The target is a bacterial PE-PGRS family protein, possibly a single domain of it.

Target sequence: MITVNVKPGSKKGPLVQTHDDGTLTIYVPERAVDGKANEAVTKLLAAHLGVPKSRLELVSGATARVKRFRVTP

Starting nanobody (VHH), numbered sequentially along the chain: QVQLVESGGGLVQPGGSLRLSCAASGFTFSKSAMTWVRQAPGKGPEWIAVILGNIEFYRTDSTKGRFTISRDNAKNTLYLQMTSLKPEDTALYYCAKGSDTGDGPAYRGPGTQVTVSS

Structure prediction before any mutation:
Amino acid sequence: MITVNVKPGSKKGPLVQTHDDGTLTIYVPERAVDGKANEAVTKLLAAHLGVPKSRLELVSGATARVKRFRVTP
Amino acid sequence: QVQLVESGGGLVQPGGSLRLSCAASGFTFSKSAMTWVRQAPGKGPEWIAVILGNIEFYRTDSTKGRFTISRDNAKNTLYLQMTSLKPEDTALYYCAKGSDTGDGPAYRGPGTQVTVSS
Repeated sequence: MITVNVKPGSKKGPLVQTHDDGTLTIYVPERAVDGKANEAVTKLLAAHLGVPKSRLELVSGATARVKRFRVTP
Repeated sequence: QVQLVESGGGLVQPGGSLRLSCAASGFTFSKSAMTWVRQAPGKGPEWIAVILGNIEFYRTDSTKGRFTISRDNAKNTLYLQMTSLKPEDTALYYCAKGSDTGDGPAYRGPGTQVTVSS
């Protein structure tokens, strides 16, 4: 499981930061945490990890700032 | 500028072990996810393992059983410990740093060749 803290409406975005405990902060310029924001977060996470986007599954937090992803085989 | 240089590859017999290293510079290594990728002749690139902070993800259970990804942030070095090597593990192995903004290129090193043969 990968835990992502989303910072919406951020001028820093798009930006991914990885913390020592393996959690991430992802800054996006979009102000709402919704389906379009979820797609943007998934794309940035995949690019940050260097894995295909199809290998990432959002498992919780679809409408929340704290989201959890699974890396699938 | 981002620089990644792999080492530790070579020719090894089936069942053997190798430890690959990836020396990193030009970015904040401790804050980056790092990935080992391999590419066999005539095949596309295959990610093997990702380390995110100090939490590891492996593509398959078989890889998890034989390979260990690790990092030493004090030395800016990424490692892949490989054991129980099989001929199908023969490939060019390289480390990669993904984009932090989604816009820039992914960075990879030139790779180190691993050849597993009798």

All structures and effects described here are computed predictions, and none has been confirmed by experiment.

The first mutant is S99F, in the binder's CDR3, and its predicted effect on binding is negative. In the starting design, S99 forms a backbone-to-backbone hydrogen bond with target A47. With phenylalanine there, the binder cannot be placed on the target with confidence. Although the bond uses no side-chain atoms, a large ring may make it harder for the loop to settle against the target helix. The starting design stays.

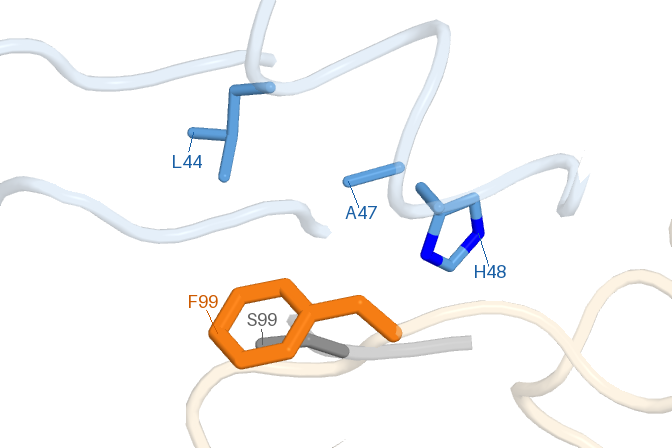
S99F near target L44, A47 and H48, with the old side chain in gray, the new one in orange and target residues in blue. Only one of the repeated predictions is pictured each time, with dashes for its possible hydrogen bonds; only those that persist from model to model count as bonds in the text.

With T35G, in CDR1, the binder's predicted hold on the target is looser. T35 hydrogen-bonds to the backbone of target L49, at the end of a helix. Glycine has no hydroxyl to offer and also makes the chain more flexible. Either could account for the loss, but the mutant's pose is too uncertain to tell, and the change is dropped.

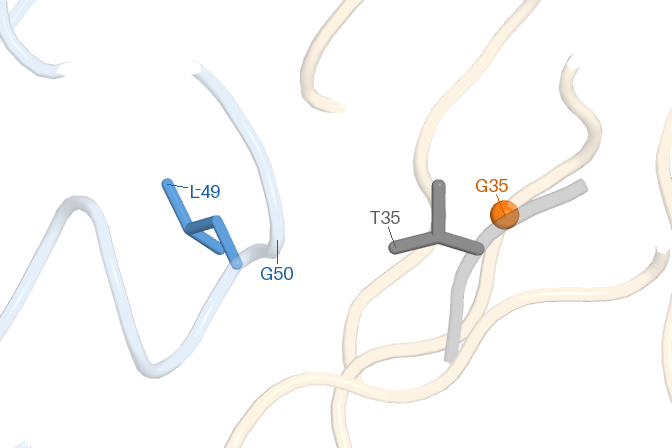
T35G beside target L49 and G50.

S99D is predicted to destabilize the complex with the target. The backbone bond from S99 to target A47 gives way to a model with no dependable contacts. Aspartate is much smaller than phenylalanine, so bulk alone is unlikely to explain both results. A small, uncharged residue may best suit the shape of this loop, and S99 stays.

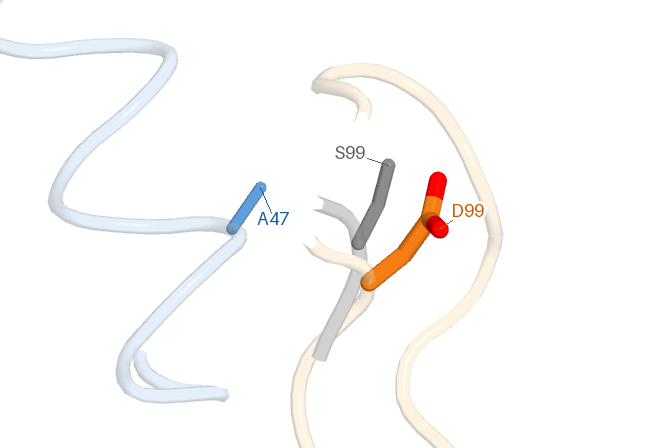
S99D next to target A47.

The computed effect of G98A, in CDR3, is negative. G98 only grazes target A47 and H48, yet adding a methyl group leaves the binder without a clear placement. Glycine can fit tight spaces and adopt backbone angles that other residues strain to reach, and either property may matter here. The glycine is kept.

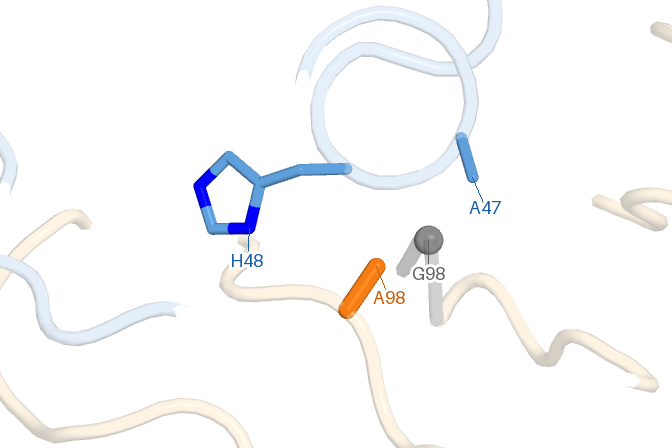
G98A with target A47 and H48.

The CDR3 pair S99I/T101V loosens the binder's modelled hold. Beforehand, S99 has its backbone bond to target A47, and T101 lies at the margin of target P14, L15 and L44. Branched hydrophobic side chains could in principle pack on these nonpolar residues, but no reliable pose emerges. The result fits the other changes at position 99, although the share due to T101V is unknown. Neither change is kept.

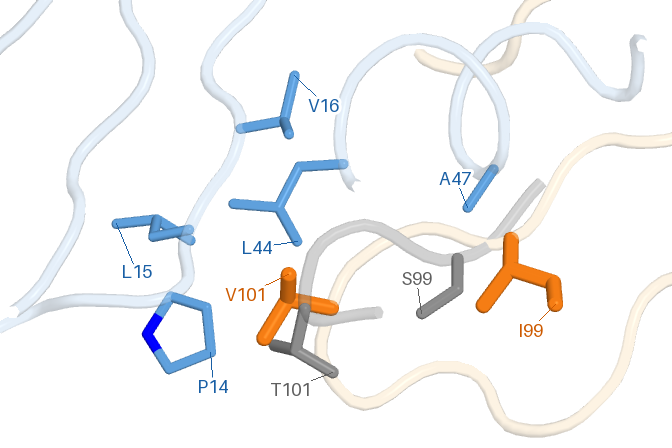
S99I/T101V among target P14, L15, V16, L44 and A47.

L52I, in CDR2, stabilizes the predicted complex. L52 sits against a largely hydrophobic patch formed by target I2, T18, G22, L24 and L49, and isoleucine touches the same residues. The differences appear around it. The backbone of binder K31 gains a hydrogen bond to target T18, binder I55 meets target D21, and binder R59 meets target P73, while binder A33 loses its packing against target H48. Isoleucine branches closer to the backbone than leucine, which may seat the binder a little differently while preserving the hydrophobic match. This mutant becomes the best design so far, and L52I is carried forward.

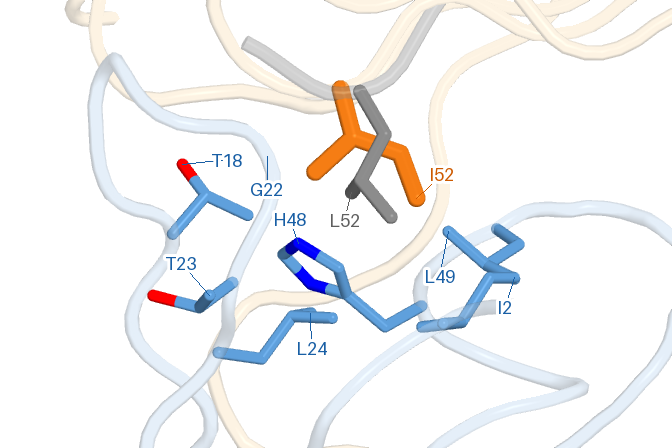
L52I surrounded by target I2, T18, G22, T23, L24, H48 and L49.

On that background, the predicted effect of T35Y is strongly negative. The threonine it replaces bonds to the backbone of target L49, and the mutant has no trustworthy pose. Tyrosine also carries a hydroxyl, but at the far end of a large ring that probably cannot fit in the same space. Taken with T35G, this suggests that the position suits a short polar side chain. T35 stays.

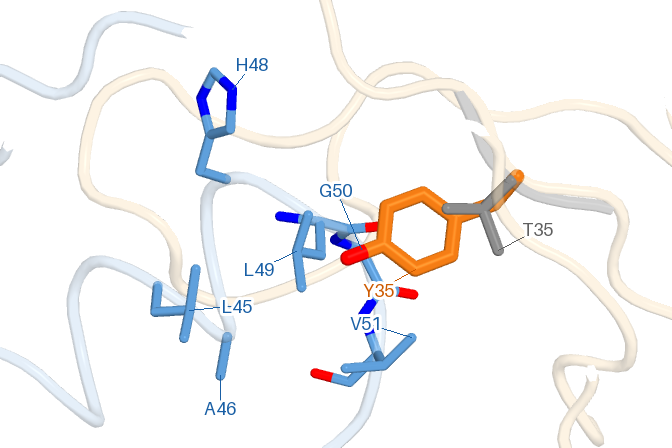
T35Y laid onto the earlier design's pose, with target L45, A46, H48, L49, G50 and V51.

S99F, now made alongside L52I, gives a looser predicted hold than the best design so far. Here S99 makes only light contact with target A47 and H48. This time the mutant can be placed, and the backbone of F99 hydrogen-bonds to target H48. The contacts do not explain the loss, and they show that an added hydrogen bond need not mean a better interface. The change is again discarded.

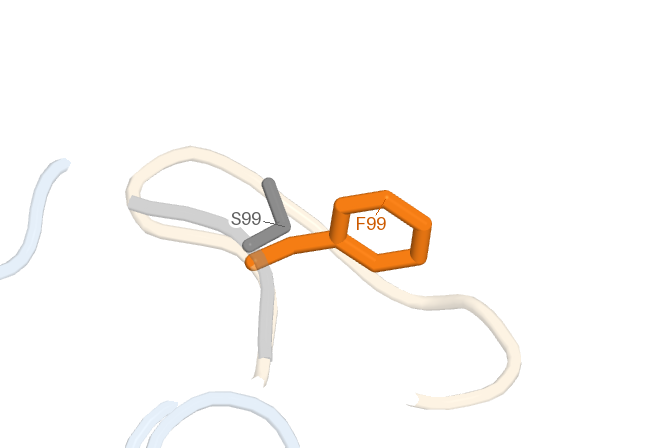
S99F, with no target residue close enough to be drawn.

G53N, in CDR2, is computed to destabilize the complex. G53 just brushes target H19 and D20, whereas asparagine reaches the D20 backbone with a hydrogen bond. Contacts also shift elsewhere. Binder W47 leaves target V71 for target P52 and the backbone of G50, and binder Y58 takes up contact with V71. Binder T35 loses its bond to target L49, and binder I52 loses contact with target G22. The new local bond may come at the price of a poorer overall fit, and G53 is retained.

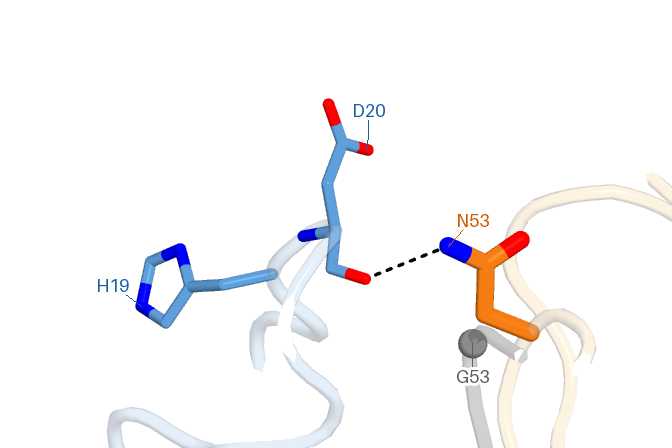
G53N beside target H19 and D20.

G53L/T101L has a negative effect on predicted binding. L53 packs against target T18 and D20, where glycine made little contact, while L101 only skims target P14 and lacks threonine's faint contact with target L44. Binder A33 gains target L49, and binder W47 again trades target V71 for G50 and P52. The bond from binder K31 to target T18 disappears, as does the packing of binder I52 on target I2. A polar and a nonpolar side chain at position 53 thus accompany a similar shift, hinting that glycine allows better seating, though T101L may contribute. Both changes are dropped.

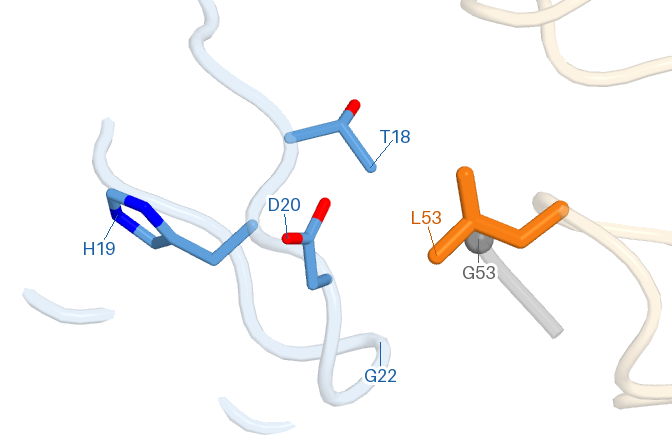
G53L with target T18, H19, D20 and G22.

With G98Q, the binder's expected hold is much looser. In the best design so far, G98 forms a backbone-to-backbone hydrogen bond with target H48, which brings the two main chains close together. The glutamine mutant yields no credible arrangement of the complex. Since alanine is also unfavorable, the likely reading is that this close approach leaves little room for any side chain. G98 stays.

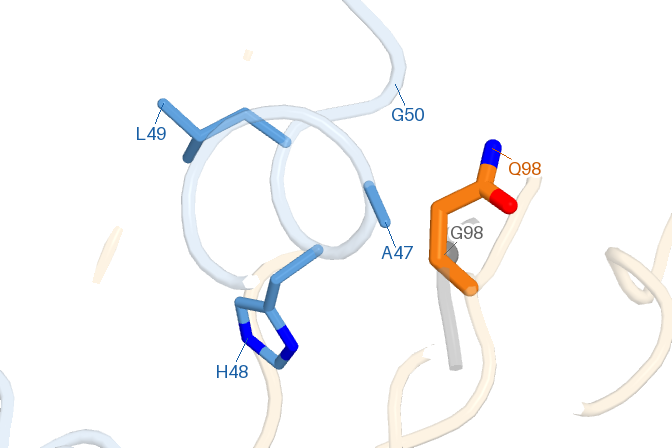
G98Q near target A47, H48, L49 and G50.

The CDR2 pair I52Y/F57I destabilizes the modelled complex. I52 covers the patch of target I2, T18, G22, L24 and L49, and F57 rests on neighboring target M1 and on I2. The mutant's placement is too uncertain for new contacts to be read. Tyrosine may be too large for the patch, or isoleucine too short at position 57, and the paired changes cannot separate these explanations. Neither is carried forward.

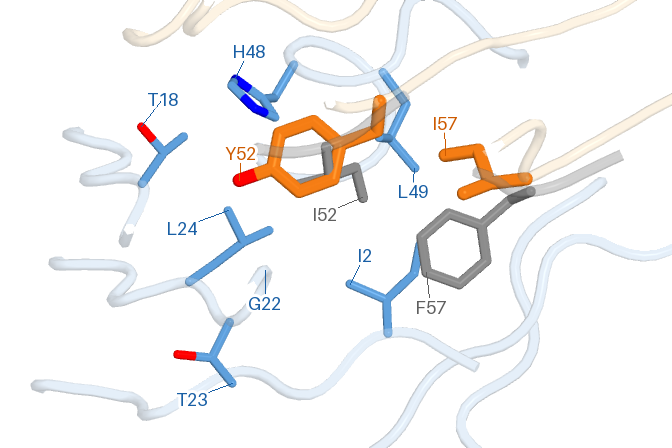
I52Y/F57I with target I2, T18, G22, T23, L24, H48 and L49.

The effect of G98R/D100N on binding is predicted to be negative. Both original residues make backbone-to-backbone hydrogen bonds, G98 with target H48 and D100 with target V16, and the mutant has no well-defined pose. A long arginine side chain at position 98 would fit the crowding inferred from alanine and glutamine. The loss of negative charge at position 100 is not tested alone, so its role remains open. The pair is set aside.

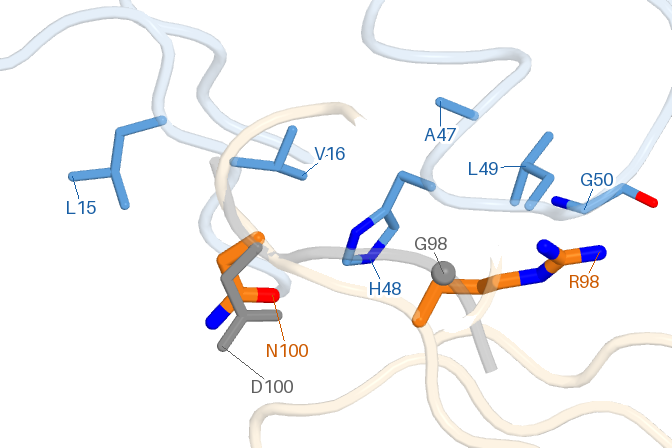
G98R/D100N with target L15, V16, A47, H48, L49 and G50.

G102P, in CDR3, tightens the binder's predicted hold. G102 has only glancing contact with target L44 and A47, whereas the proline ring packs against target P14 and L44. Proline supplies a compact nonpolar surface that suits those residues, and it also restricts the backbone, which may steady the loop. The backbone bond between binder D100 and target V16 is lost, apparently an affordable trade. L52I/G102P is now the best design so far.

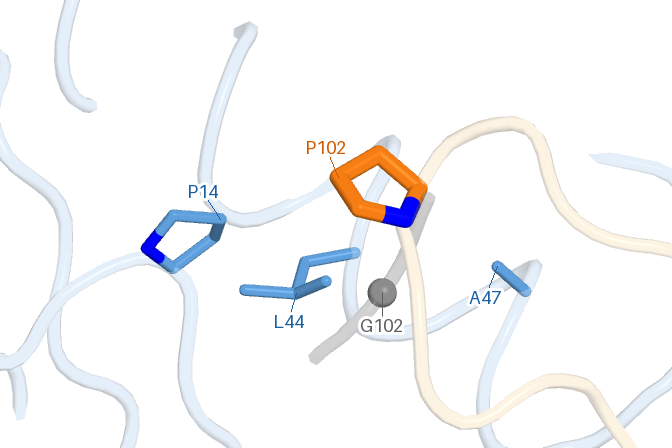
G102P beside target P14, L44 and A47.

A33S/F57K, spanning CDR1 and CDR2, is predicted to stabilize the complex. A33 lies against target L49, while serine instead packs against target H48 and hydrogen-bonds to it. F57 contacts target M1, I2 and G22. Lysine keeps the packing on I2 and G22 and forms a hydrogen bond to the M1 backbone. Its long hydrocarbon stem can stand in for part of a ring's surface, and its amino group can donate a bond that phenylalanine's side chain cannot. Both changes add a polar contact, so neither can be given the credit alone. Both join the best design so far.

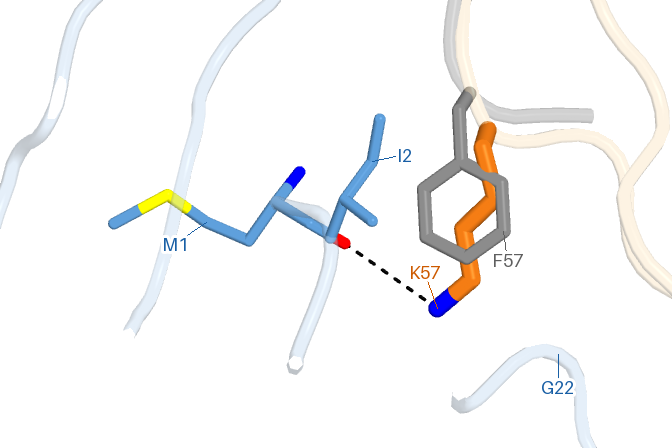
F57K with target M1, I2 and G22.

The computed effect of K57L on binding is strongly negative. Leucine still touches target I2, but it loses lysine's bond to the target M1 backbone and its packing on target G22. Farther away, binder W47 leaves target V51, P52 and R55 for V71 and the backbone of T72, and binder T35 regains a bond to the backbone of target L49. This single change suggests that lysine's reach and polar tip help position the binder in a way that a shorter hydrophobic side chain does not. K57 is kept.

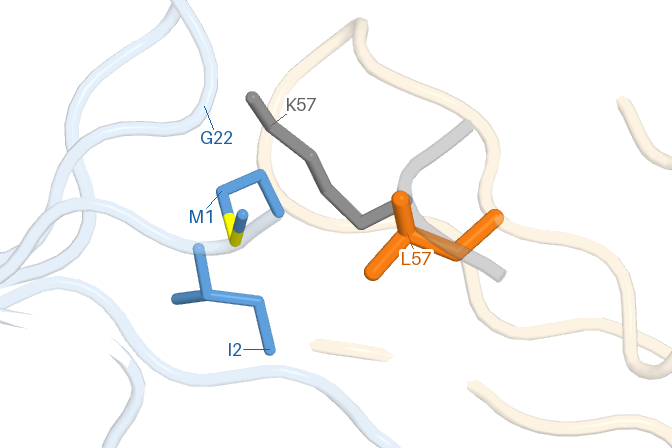
K57L with target M1, I2 and G22.

With Y58L/D100Y, the predicted hold on the target is looser. Y58, in CDR2, hydrogen-bonds to target R55 and lies against target V71. Leucine preserves the V71 contact but has no hydroxyl for R55. Position 100 makes no consistent target contact as either aspartate or tyrosine, and binder T60 gains a contact with target P73. The missing bond to R55 is the most visible explanation, although an indirect effect of D100Y on CDR3 cannot be excluded. Neither change is kept.

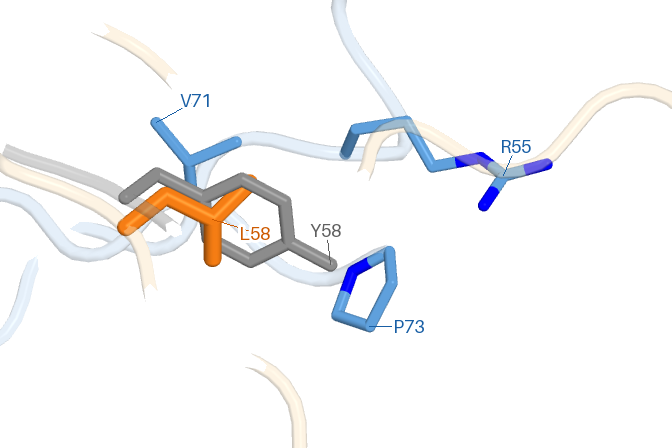
Y58L near target R55, V71 and P73.

The best design overall is A33S/L52I/F57K/G102P. Its predicted binding is far better than that of the starting nanobody, and its interface is modelled with moderate confidence.

Final sequence: QVQLVESGGGLVQPGGSLRLSCAASGFTFSKSSMTWVRQAPGKGPEWIAVIIGNIEKYRTDSTKGRFTISRDNAKNTLYLQMTSLKPEDTALYYCAKGSDTPDGPAYRGPGTQVTVSS

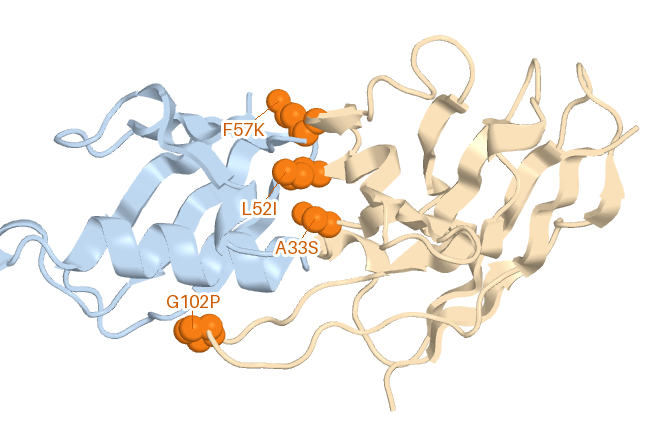
The whole final complex, with the target in pale blue, the binder in pale orange and the side chains that differ from the start as orange spheres.

Against this target, the predictions favor compact hydrophobic contacts bordered by hydrogen bonds. In CDR2, they favor isoleucine at position 52 on target I2, G22, L24 and L49, and lysine at 57, which packs on target I2 and G22 while bonding to the M1 backbone. Tyrosine at 58 appears to suit target R55 and V71. Along the target helix, they favor glycine at binder position 98 and serine at 99 for backbone bonds to H48 and A47, and proline at 102 against target L44 and nearby P14. A small polar serine at 33 pairs with target H48, though it is tested only together with F57K.

Other binder residues support the modelled interface without having been varied. W47 lies on target V51, P52 and R55, K31 bonds through its backbone to target T18, N54 and I55 engage the target loop from D20 to G22, and D103 forms a salt bridge with target K43.

The predictions disfavor the side chains tried in place of binder G53 and G98, larger or charged replacements for S99, glycine or tyrosine in place of T35, and leucine at position 57. They also favor judging a new contact by what happens across the whole interface, since a local gain can come with losses elsewhere.